The target is a DUF317 domain-containing protein from Catenulisporales.

Target sequence: MNTPSNTKSDHQPYIELVRLALQLKDIHPGATVPSLGGLRAAAITVLPPDADFEDAWHPTFADASRVELRWNEEDGWTLAAFPQDLSNGPTIWRRGFGVLLTPEEVATWLDLLLTMPSASASRDDGPYRSHQQTDRAFEADLAVYSR

Starting nanobody, numbered sequentially rather than by an antibody scheme: QVQLQESGGGLVQAGGSLRLSCAASGRILSFIFLGWYRQAPGKEREFVATIILEGNTKYADSVKGRFTISRDNAKNTVYLQMNSLKPEDTAVYYCAAAVRVRREYTYSDEELYQYWGQGTQVTVSS

All structures here are modeled, and the effects on binding are estimates that no experiment has tested.

What happens when the binder takes isoleucine 32 to proline in its CDR1 loop and glycine 55 to threonine in CDR2?

Result: The pair is predicted to improve binding, and this variant becomes the incumbent, the design on which further substitutions are made until another surpasses it. Pro32 rests on the target's helical Thr108 and Leu112, as isoleucine did. Thr55 grazes target Phe97, where glycine had no lasting contact, and binder Arg27 gains a salt bridge to target Glu104. Either substitution could be responsible.

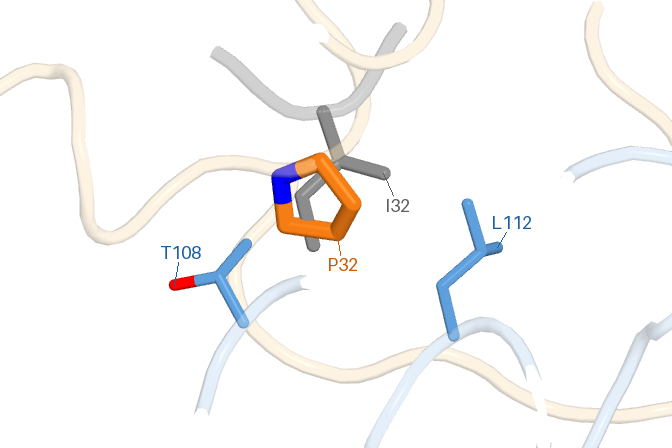
Isoleucine 32 to proline beside target Thr108 and Leu112, with the old side chain gray, the new one orange and target residues blue. Only one of the repeated predictions is pictured each time, with dashes for its possible hydrogen bonds; the description keeps to bonds found in a majority of the models.

How does the incumbent respond to leucine 53 to isoleucine and glutamate 54 to glycine, both in CDR2?

Result: The variant is expected to be a much weaker binder and cannot be placed reliably on the target. Leu53 lay against target Trp109 and Leu112, while Glu54 paired with target Arg95 and leaned on Phe97. Isoleucine branches closer to the backbone and glycine cannot form a salt bridge, so both fit and charge pairing may suffer.

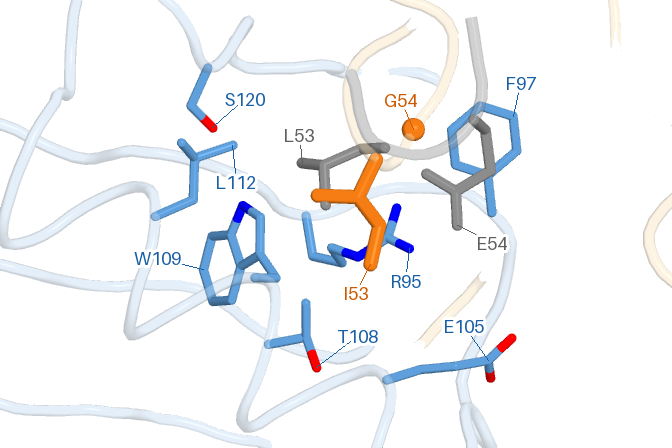
Leucine 53 to isoleucine and glutamate 54 to glycine, near target Arg95, Phe97, Trp109 and Leu112.

What about phenylalanine 33 to tryptophan in CDR1, with glutamate 54 to tryptophan?

Result: These substitutions are predicted to weaken binding sharply, leaving no trustworthy pose. Phe33 covered target Leu112 and Met116, where a larger ring may not fit. Tryptophan at 54 removes a negative charge near target Glu105, but also the partner for Arg95.

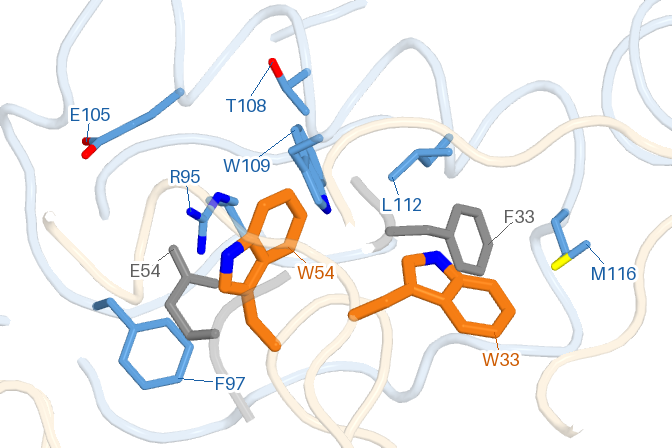
Phenylalanine 33 to tryptophan and glutamate 54 to tryptophan, near target Arg95, Phe97, Leu112 and Met116.

In CDR3, what follows from arginine 103 to glutamate and tyrosine 105 to phenylalanine?

Result: This is a far poorer predicted binder, with an uncertain placement. Arg103 hydrogen-bonded to the backbone of target Trp57 and lay against Thr115, whereas Tyr105 only brushed target Met116. Charge reversal is a plausible cause, and glutamate cannot donate hydrogen bonds as arginine does, but the trial does not separate the two substitutions.

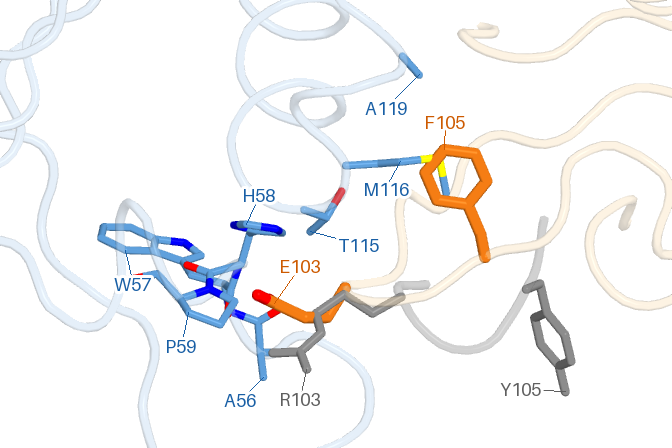
Arginine 103 to glutamate and tyrosine 105 to phenylalanine, overlaid on the incumbent's pose near target Trp57, Thr115 and Met116.

How do proline 32 to valine and phenylalanine 33 to isoleucine fare in CDR1?

Result: They are expected to reduce affinity greatly, and no dependable complex emerges. The outgoing residues together covered target Thr108, Leu112 and Met116. Both replacements are hydrophobic, which suggests a problem of side-chain or loop shape.

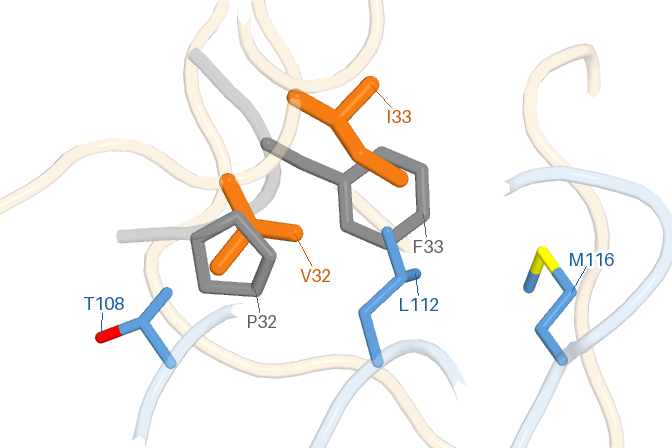
Proline 32 to valine and phenylalanine 33 to isoleucine, beside target Thr108, Leu112 and Met116.

What if leucine 29 to histidine in CDR1 accompanies arginine 103 to methionine?

Result: The combination is predicted to impair binding severely, and its pose is unresolved. Leu29 sat against target Glu104 and Glu105, with a backbone hydrogen bond to Thr108. Histidine may fit poorly there, while methionine lacks the polar tip that probably tied Arg103 to target Trp57.

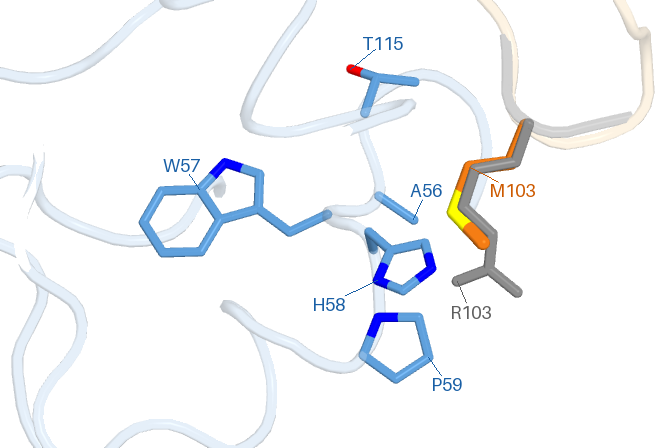
Arginine 103 to methionine, near target Trp57, Pro59 and Thr115.

What comes of phenylalanine 31 to leucine and phenylalanine 33 to asparagine, both in CDR1?

Result: Predicted binding is about the same, so the incumbent stays. Phe31's faint contact with target Thr108 disappears, as does Phe33's packing on target Leu112 and Met116. The binder shifts: its Arg27 trades target Glu104 for Glu105, its Leu29 reaches target Phe97, and its Ile52 moves from target Ala119 to Met116. This rearrangement may offset the missing rings.

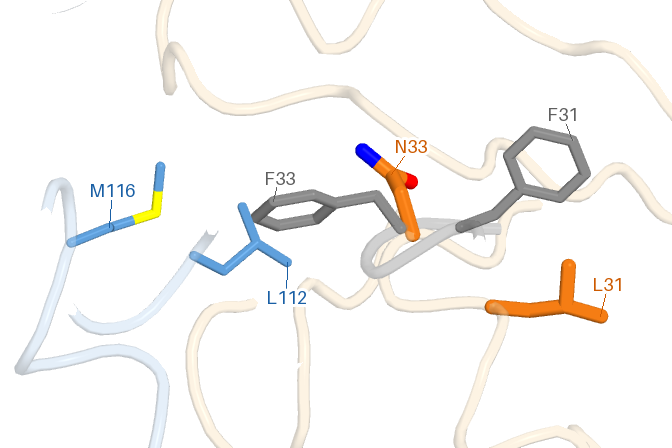
Phenylalanine 31 to leucine and phenylalanine 33 to asparagine, with target Leu112 and Met116.

What is the effect of isoleucine 52 to phenylalanine in CDR2, together with arginine 103 to tyrosine?

Result: The pair is predicted to weaken binding greatly, and the binder finds no convincing position. Ile52 rested on target Ala119, where a ring may be too bulky, and tyrosine may not reproduce arginine's bond to the target Trp57 backbone. Acidic, hydrophobic and aromatic replacements of Arg103 all accompany large predicted losses, though none is tested alone.

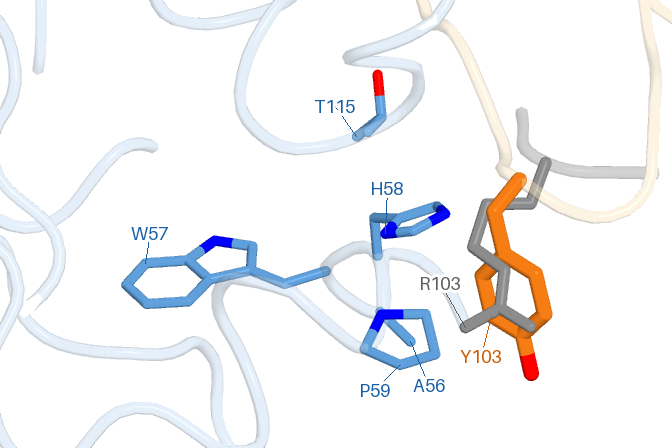
Arginine 103 to tyrosine, near target Trp57, Pro59 and Thr115.

How does proline 32 to valine behave alongside serine 108 to aspartate in CDR3?

Result: The variant is a poorer predicted binder. Val32 keeps target Leu112 but loses Thr108, although binder Ile52 picks up Leu112. Binder position 108 makes no stable contact in either form. Lost proline packing or rigidity could explain the decline, as could an indirect effect of the added charge.

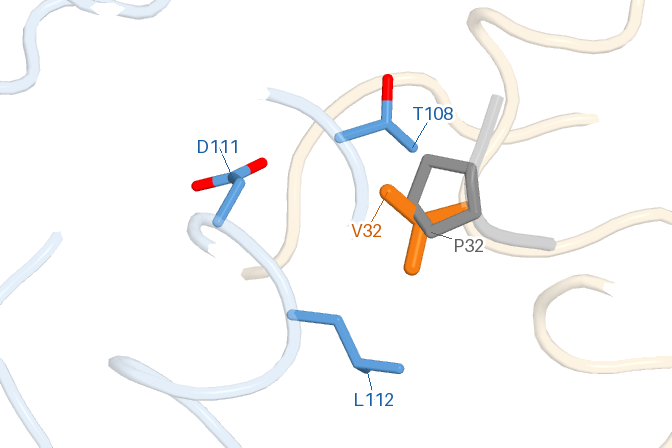
Proline 32 to valine, beside target Thr108, Asp111 and Leu112.

Back in CDR2, what do leucine 53 to phenylalanine and threonine 55 to serine do?

Result: They are expected to reduce affinity steeply, with no reliable pose. Thr55 only skimmed target Phe97, so suspicion falls mainly on position 53. A flat, larger ring may not suit the space leucine filled against target Trp109 and Leu112.

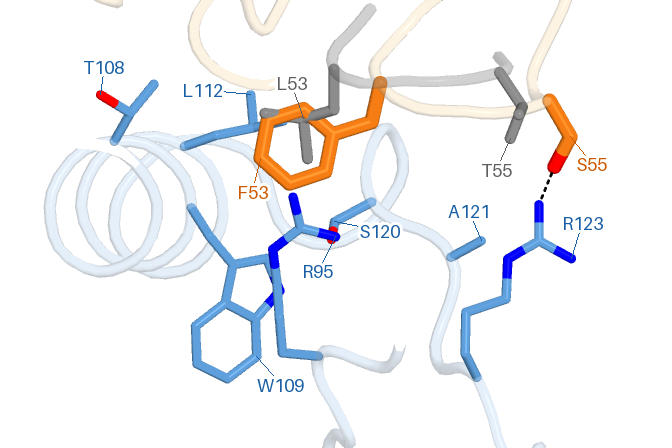
Leucine 53 to phenylalanine and threonine 55 to serine, near target Arg95, Trp109, Leu112 and Arg123.

What happens in CDR3 with valine 99 to aspartate and valine 101 to serine?

Result: The variant is expected to be a stronger binder, and both substitutions enter the incumbent. Val99 made only glancing contact with target Lys25 and Asp111, whereas Asp99 hydrogen-bonds to Lys25 through its own backbone. Val101 lay on target Leu112, Thr115 and Met116. Ser101 keeps Leu112, hydrogen-bonds to Thr115, and meets Asp111 through packing and a backbone hydrogen bond.

Elsewhere, binder Ile52, Leu53 and Arg100 gain contact with target Leu112, Thr108 and Lys25, respectively. The pair may let the loop settle closer to these polar helical residues.

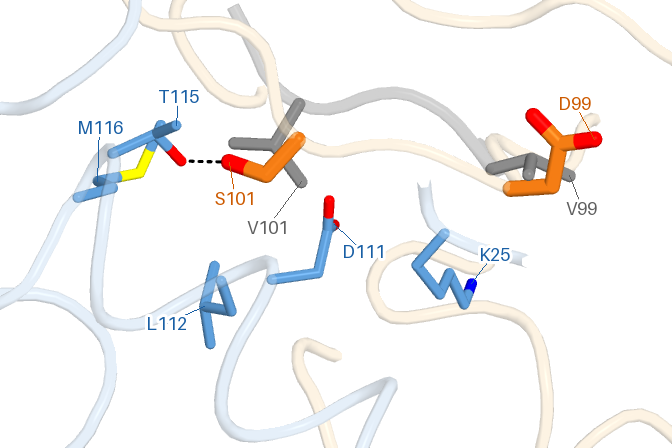
Valine 99 to aspartate and valine 101 to serine, near target Lys25, Asp111, Leu112 and Thr115.

How do leucine 53 to tyrosine and serine 101 to histidine compare with this incumbent?

Result: They are predicted to impair binding severely, and the complex becomes uncertain. Leu53 fitted against target Thr108, Trp109 and Leu112, while Ser101 bonded to target Asp111 and Thr115. Both replacements bring rings to closely packed positions, so crowding is a reasonable explanation.

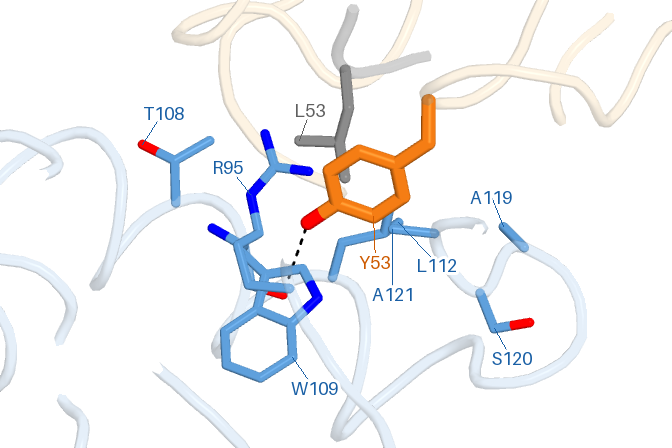
Leucine 53 to tyrosine, near target Thr108, Trp109 and Leu112.

In CDR1, what follows from leucine 29 to serine and serine 30 to glycine?

Result: The pair is predicted to strengthen binding and is carried forward in a new incumbent. Ser29 exchanges leucine's packing on target Glu105 for a hydrogen bond to Glu104, keeping the backbone bond to Thr108. Gly30 retains serine's backbone bond to target Lys25, which needs no side chain. A small hydroxyl group may suit this acidic patch better than leucine, though glycine's flexibility could also contribute.

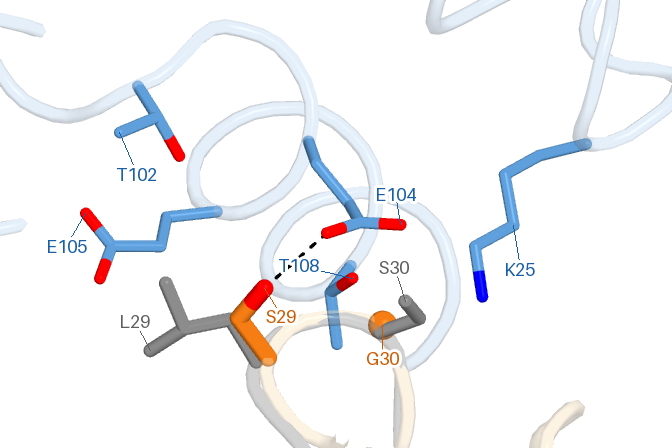
Leucine 29 to serine and serine 30 to glycine, near target Lys25, Glu104, Glu105 and Thr108.

What about phenylalanine 31 to tyrosine, with arginine 100 to histidine in CDR3?

Result: Expected affinity is essentially unchanged, and neither substitution is kept. Tyr31 brushes target Thr108 just as phenylalanine did. Arg100 lay along target Lys25 and Asp26 and formed a salt bridge with the latter. His100 instead hydrogen-bonds to target Asp111, which may compensate.

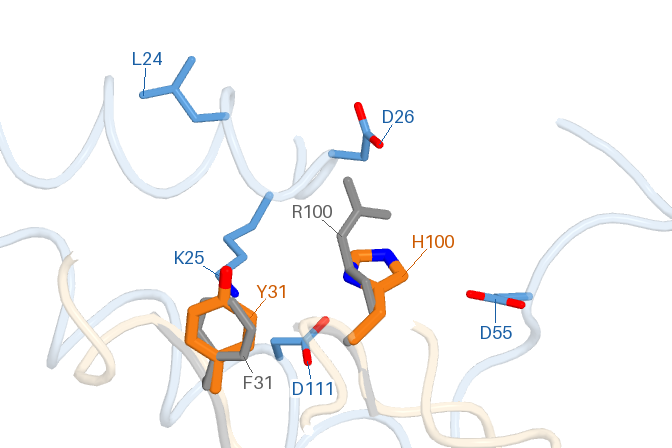
Phenylalanine 31 to tyrosine and arginine 100 to histidine, with target Lys25, Asp26 and Asp111.

How does the binder take threonine 55 to valine and serine 101 to alanine?

Result: It is a comparable predicted binder, so the incumbent holds. Val55 turns a faint contact with target Phe97 into packing. Ala101 gives up the hydrogen bonds to target Asp111 and Thr115 but rests on Leu112, Thr115 and Met116. Among other shifts, binder Arg100 gains a salt bridge to target Asp111, while binder Ser29 loses its bond to target Thr108. Gains and losses appear to cancel.

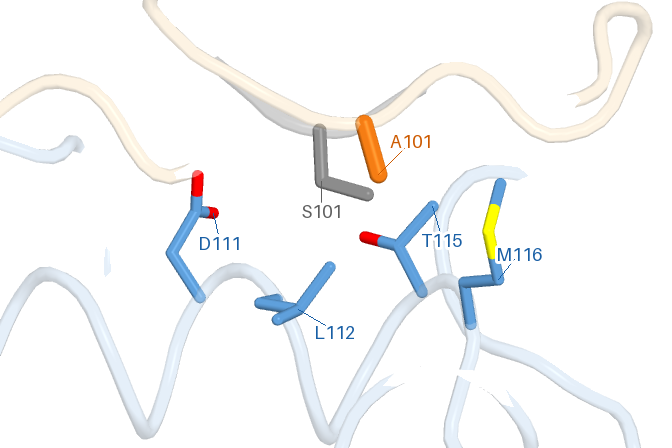
Serine 101 to alanine, beside target Asp111, Leu112, Thr115 and Met116.

What comes of glycine 30 to asparagine with tyrosine 105 to valine?

Result: The variant is expected to be a far weaker binder. Asn30 keeps the backbone bond to target Lys25 and adds contact with Glu104, and Val105 grazes target Met116 as tyrosine did. The losses lie elsewhere: binder Arg100 gives up target Lys25 and the salt bridge to Asp26, and binder Ser101 loses its backbone bond to target Asp111, though it reaches Met116. Either substitution may have displaced CDR3 indirectly.

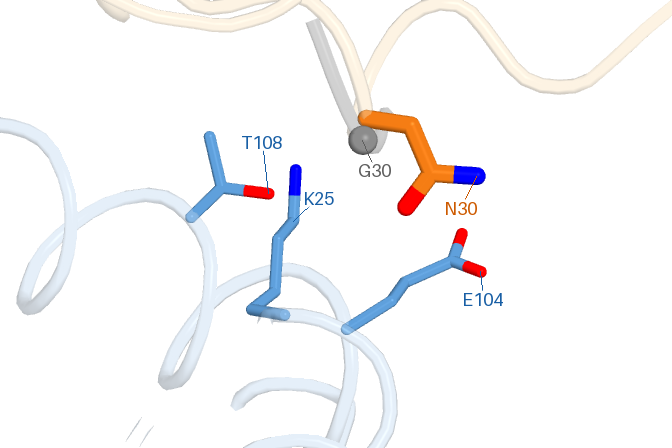
Glycine 30 to asparagine, near target Lys25, Glu104 and Thr108.

What if phenylalanine 31 to tyrosine is paired with arginine 100 to methionine?

Result: This is predicted to weaken binding greatly. Tyr31 again only skims target Thr108. Met100 cannot form arginine's salt bridge to target Asp26 and hardly reaches Asp111, against which binder Ser101 no longer packs. Since Tyr31 is tolerated alongside His100, the comparison points to methionine, and suggests that position 100 needs a polar group able to engage a target aspartate.

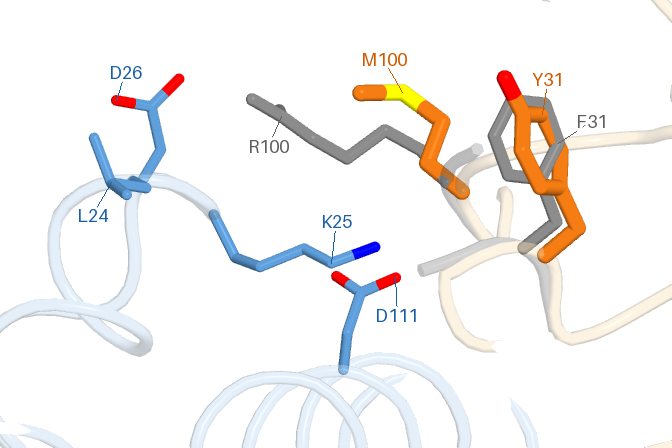
Phenylalanine 31 to tyrosine and arginine 100 to methionine, with target Lys25, Asp26 and Asp111.

How does phenylalanine 31 to tyrosine fare with aspartate 99 to glutamate?

Result: Predicted binding stays about level, and the incumbent is retained. Tyr31 keeps the same light touch on target Thr108. Glu99 bonds to target Lys25 through its backbone, as aspartate did, which may be why the longer side chain matters little.

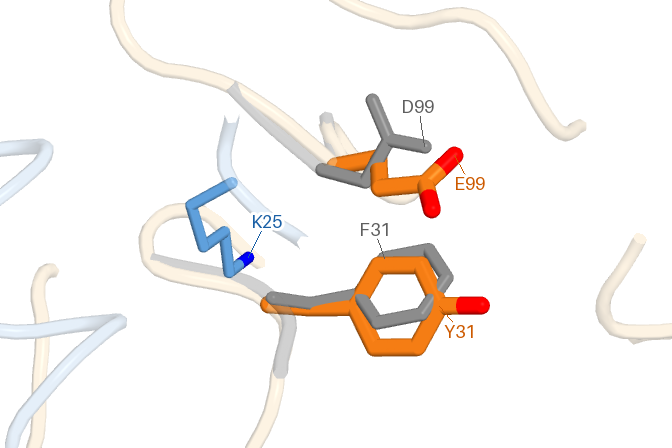
Phenylalanine 31 to tyrosine and aspartate 99 to glutamate, with target Lys25.

The best design overall combines leucine 29 to serine, serine 30 to glycine, isoleucine 32 to proline, glycine 55 to threonine, valine 99 to aspartate and valine 101 to serine. It is a far better predicted binder than the starting nanobody, and its interface is modeled with confidence.

Final sequence: QVQLQESGGGLVQAGGSLRLSCAASGRISGFPFLGWYRQAPGKEREFVATIILETNTKYADSVKGRFTISRDNAKNTVYLQMNSLKPEDTAVYYCAAADRSRREYTYSDEELYQYWGQGTQVTVSS

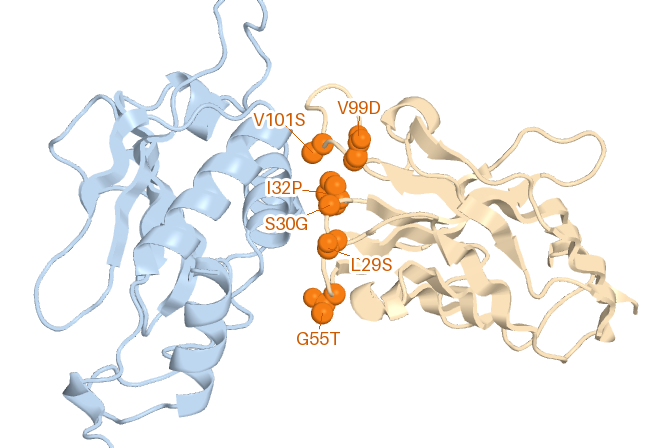
The final complex, with the target pale blue, the binder pale orange and side chains that differ from the start as orange spheres.

The predictions favor a binder that covers the target helix around Thr108, Trp109 and Leu112 with closely fitting hydrophobic side chains, here binder Pro32, Phe33, Ile52 and Leu53. Larger rings at binder positions 33, 52 and 53 appear only in much poorer predicted binders, as does isoleucine at 33 or 53, although asparagine at 33 is tolerated with a shifted pose.

Around this core, the models favor polar partners. Binder Arg27 and Ser29 engage target Glu104, binder Glu54 pairs with target Arg95, and binder Arg103 reaches the backbone of the target loop holding Asp55 and Trp57. On the binder, position 100 suits arginine or histidine rather than methionine, and position 101 a small residue such as serine or alanine. Positions 30 and 99 hold target Lys25 through their backbones, with glycine favored at 30 and either acidic residue accepted at 99.

Because the substitutions come in pairs, most of these preferences are inferences. Taken together, the predictions advise against adding bulk to the core or removing Glu54 or Arg103, and leave more freedom at the lightly engaged binder positions 31 and 55.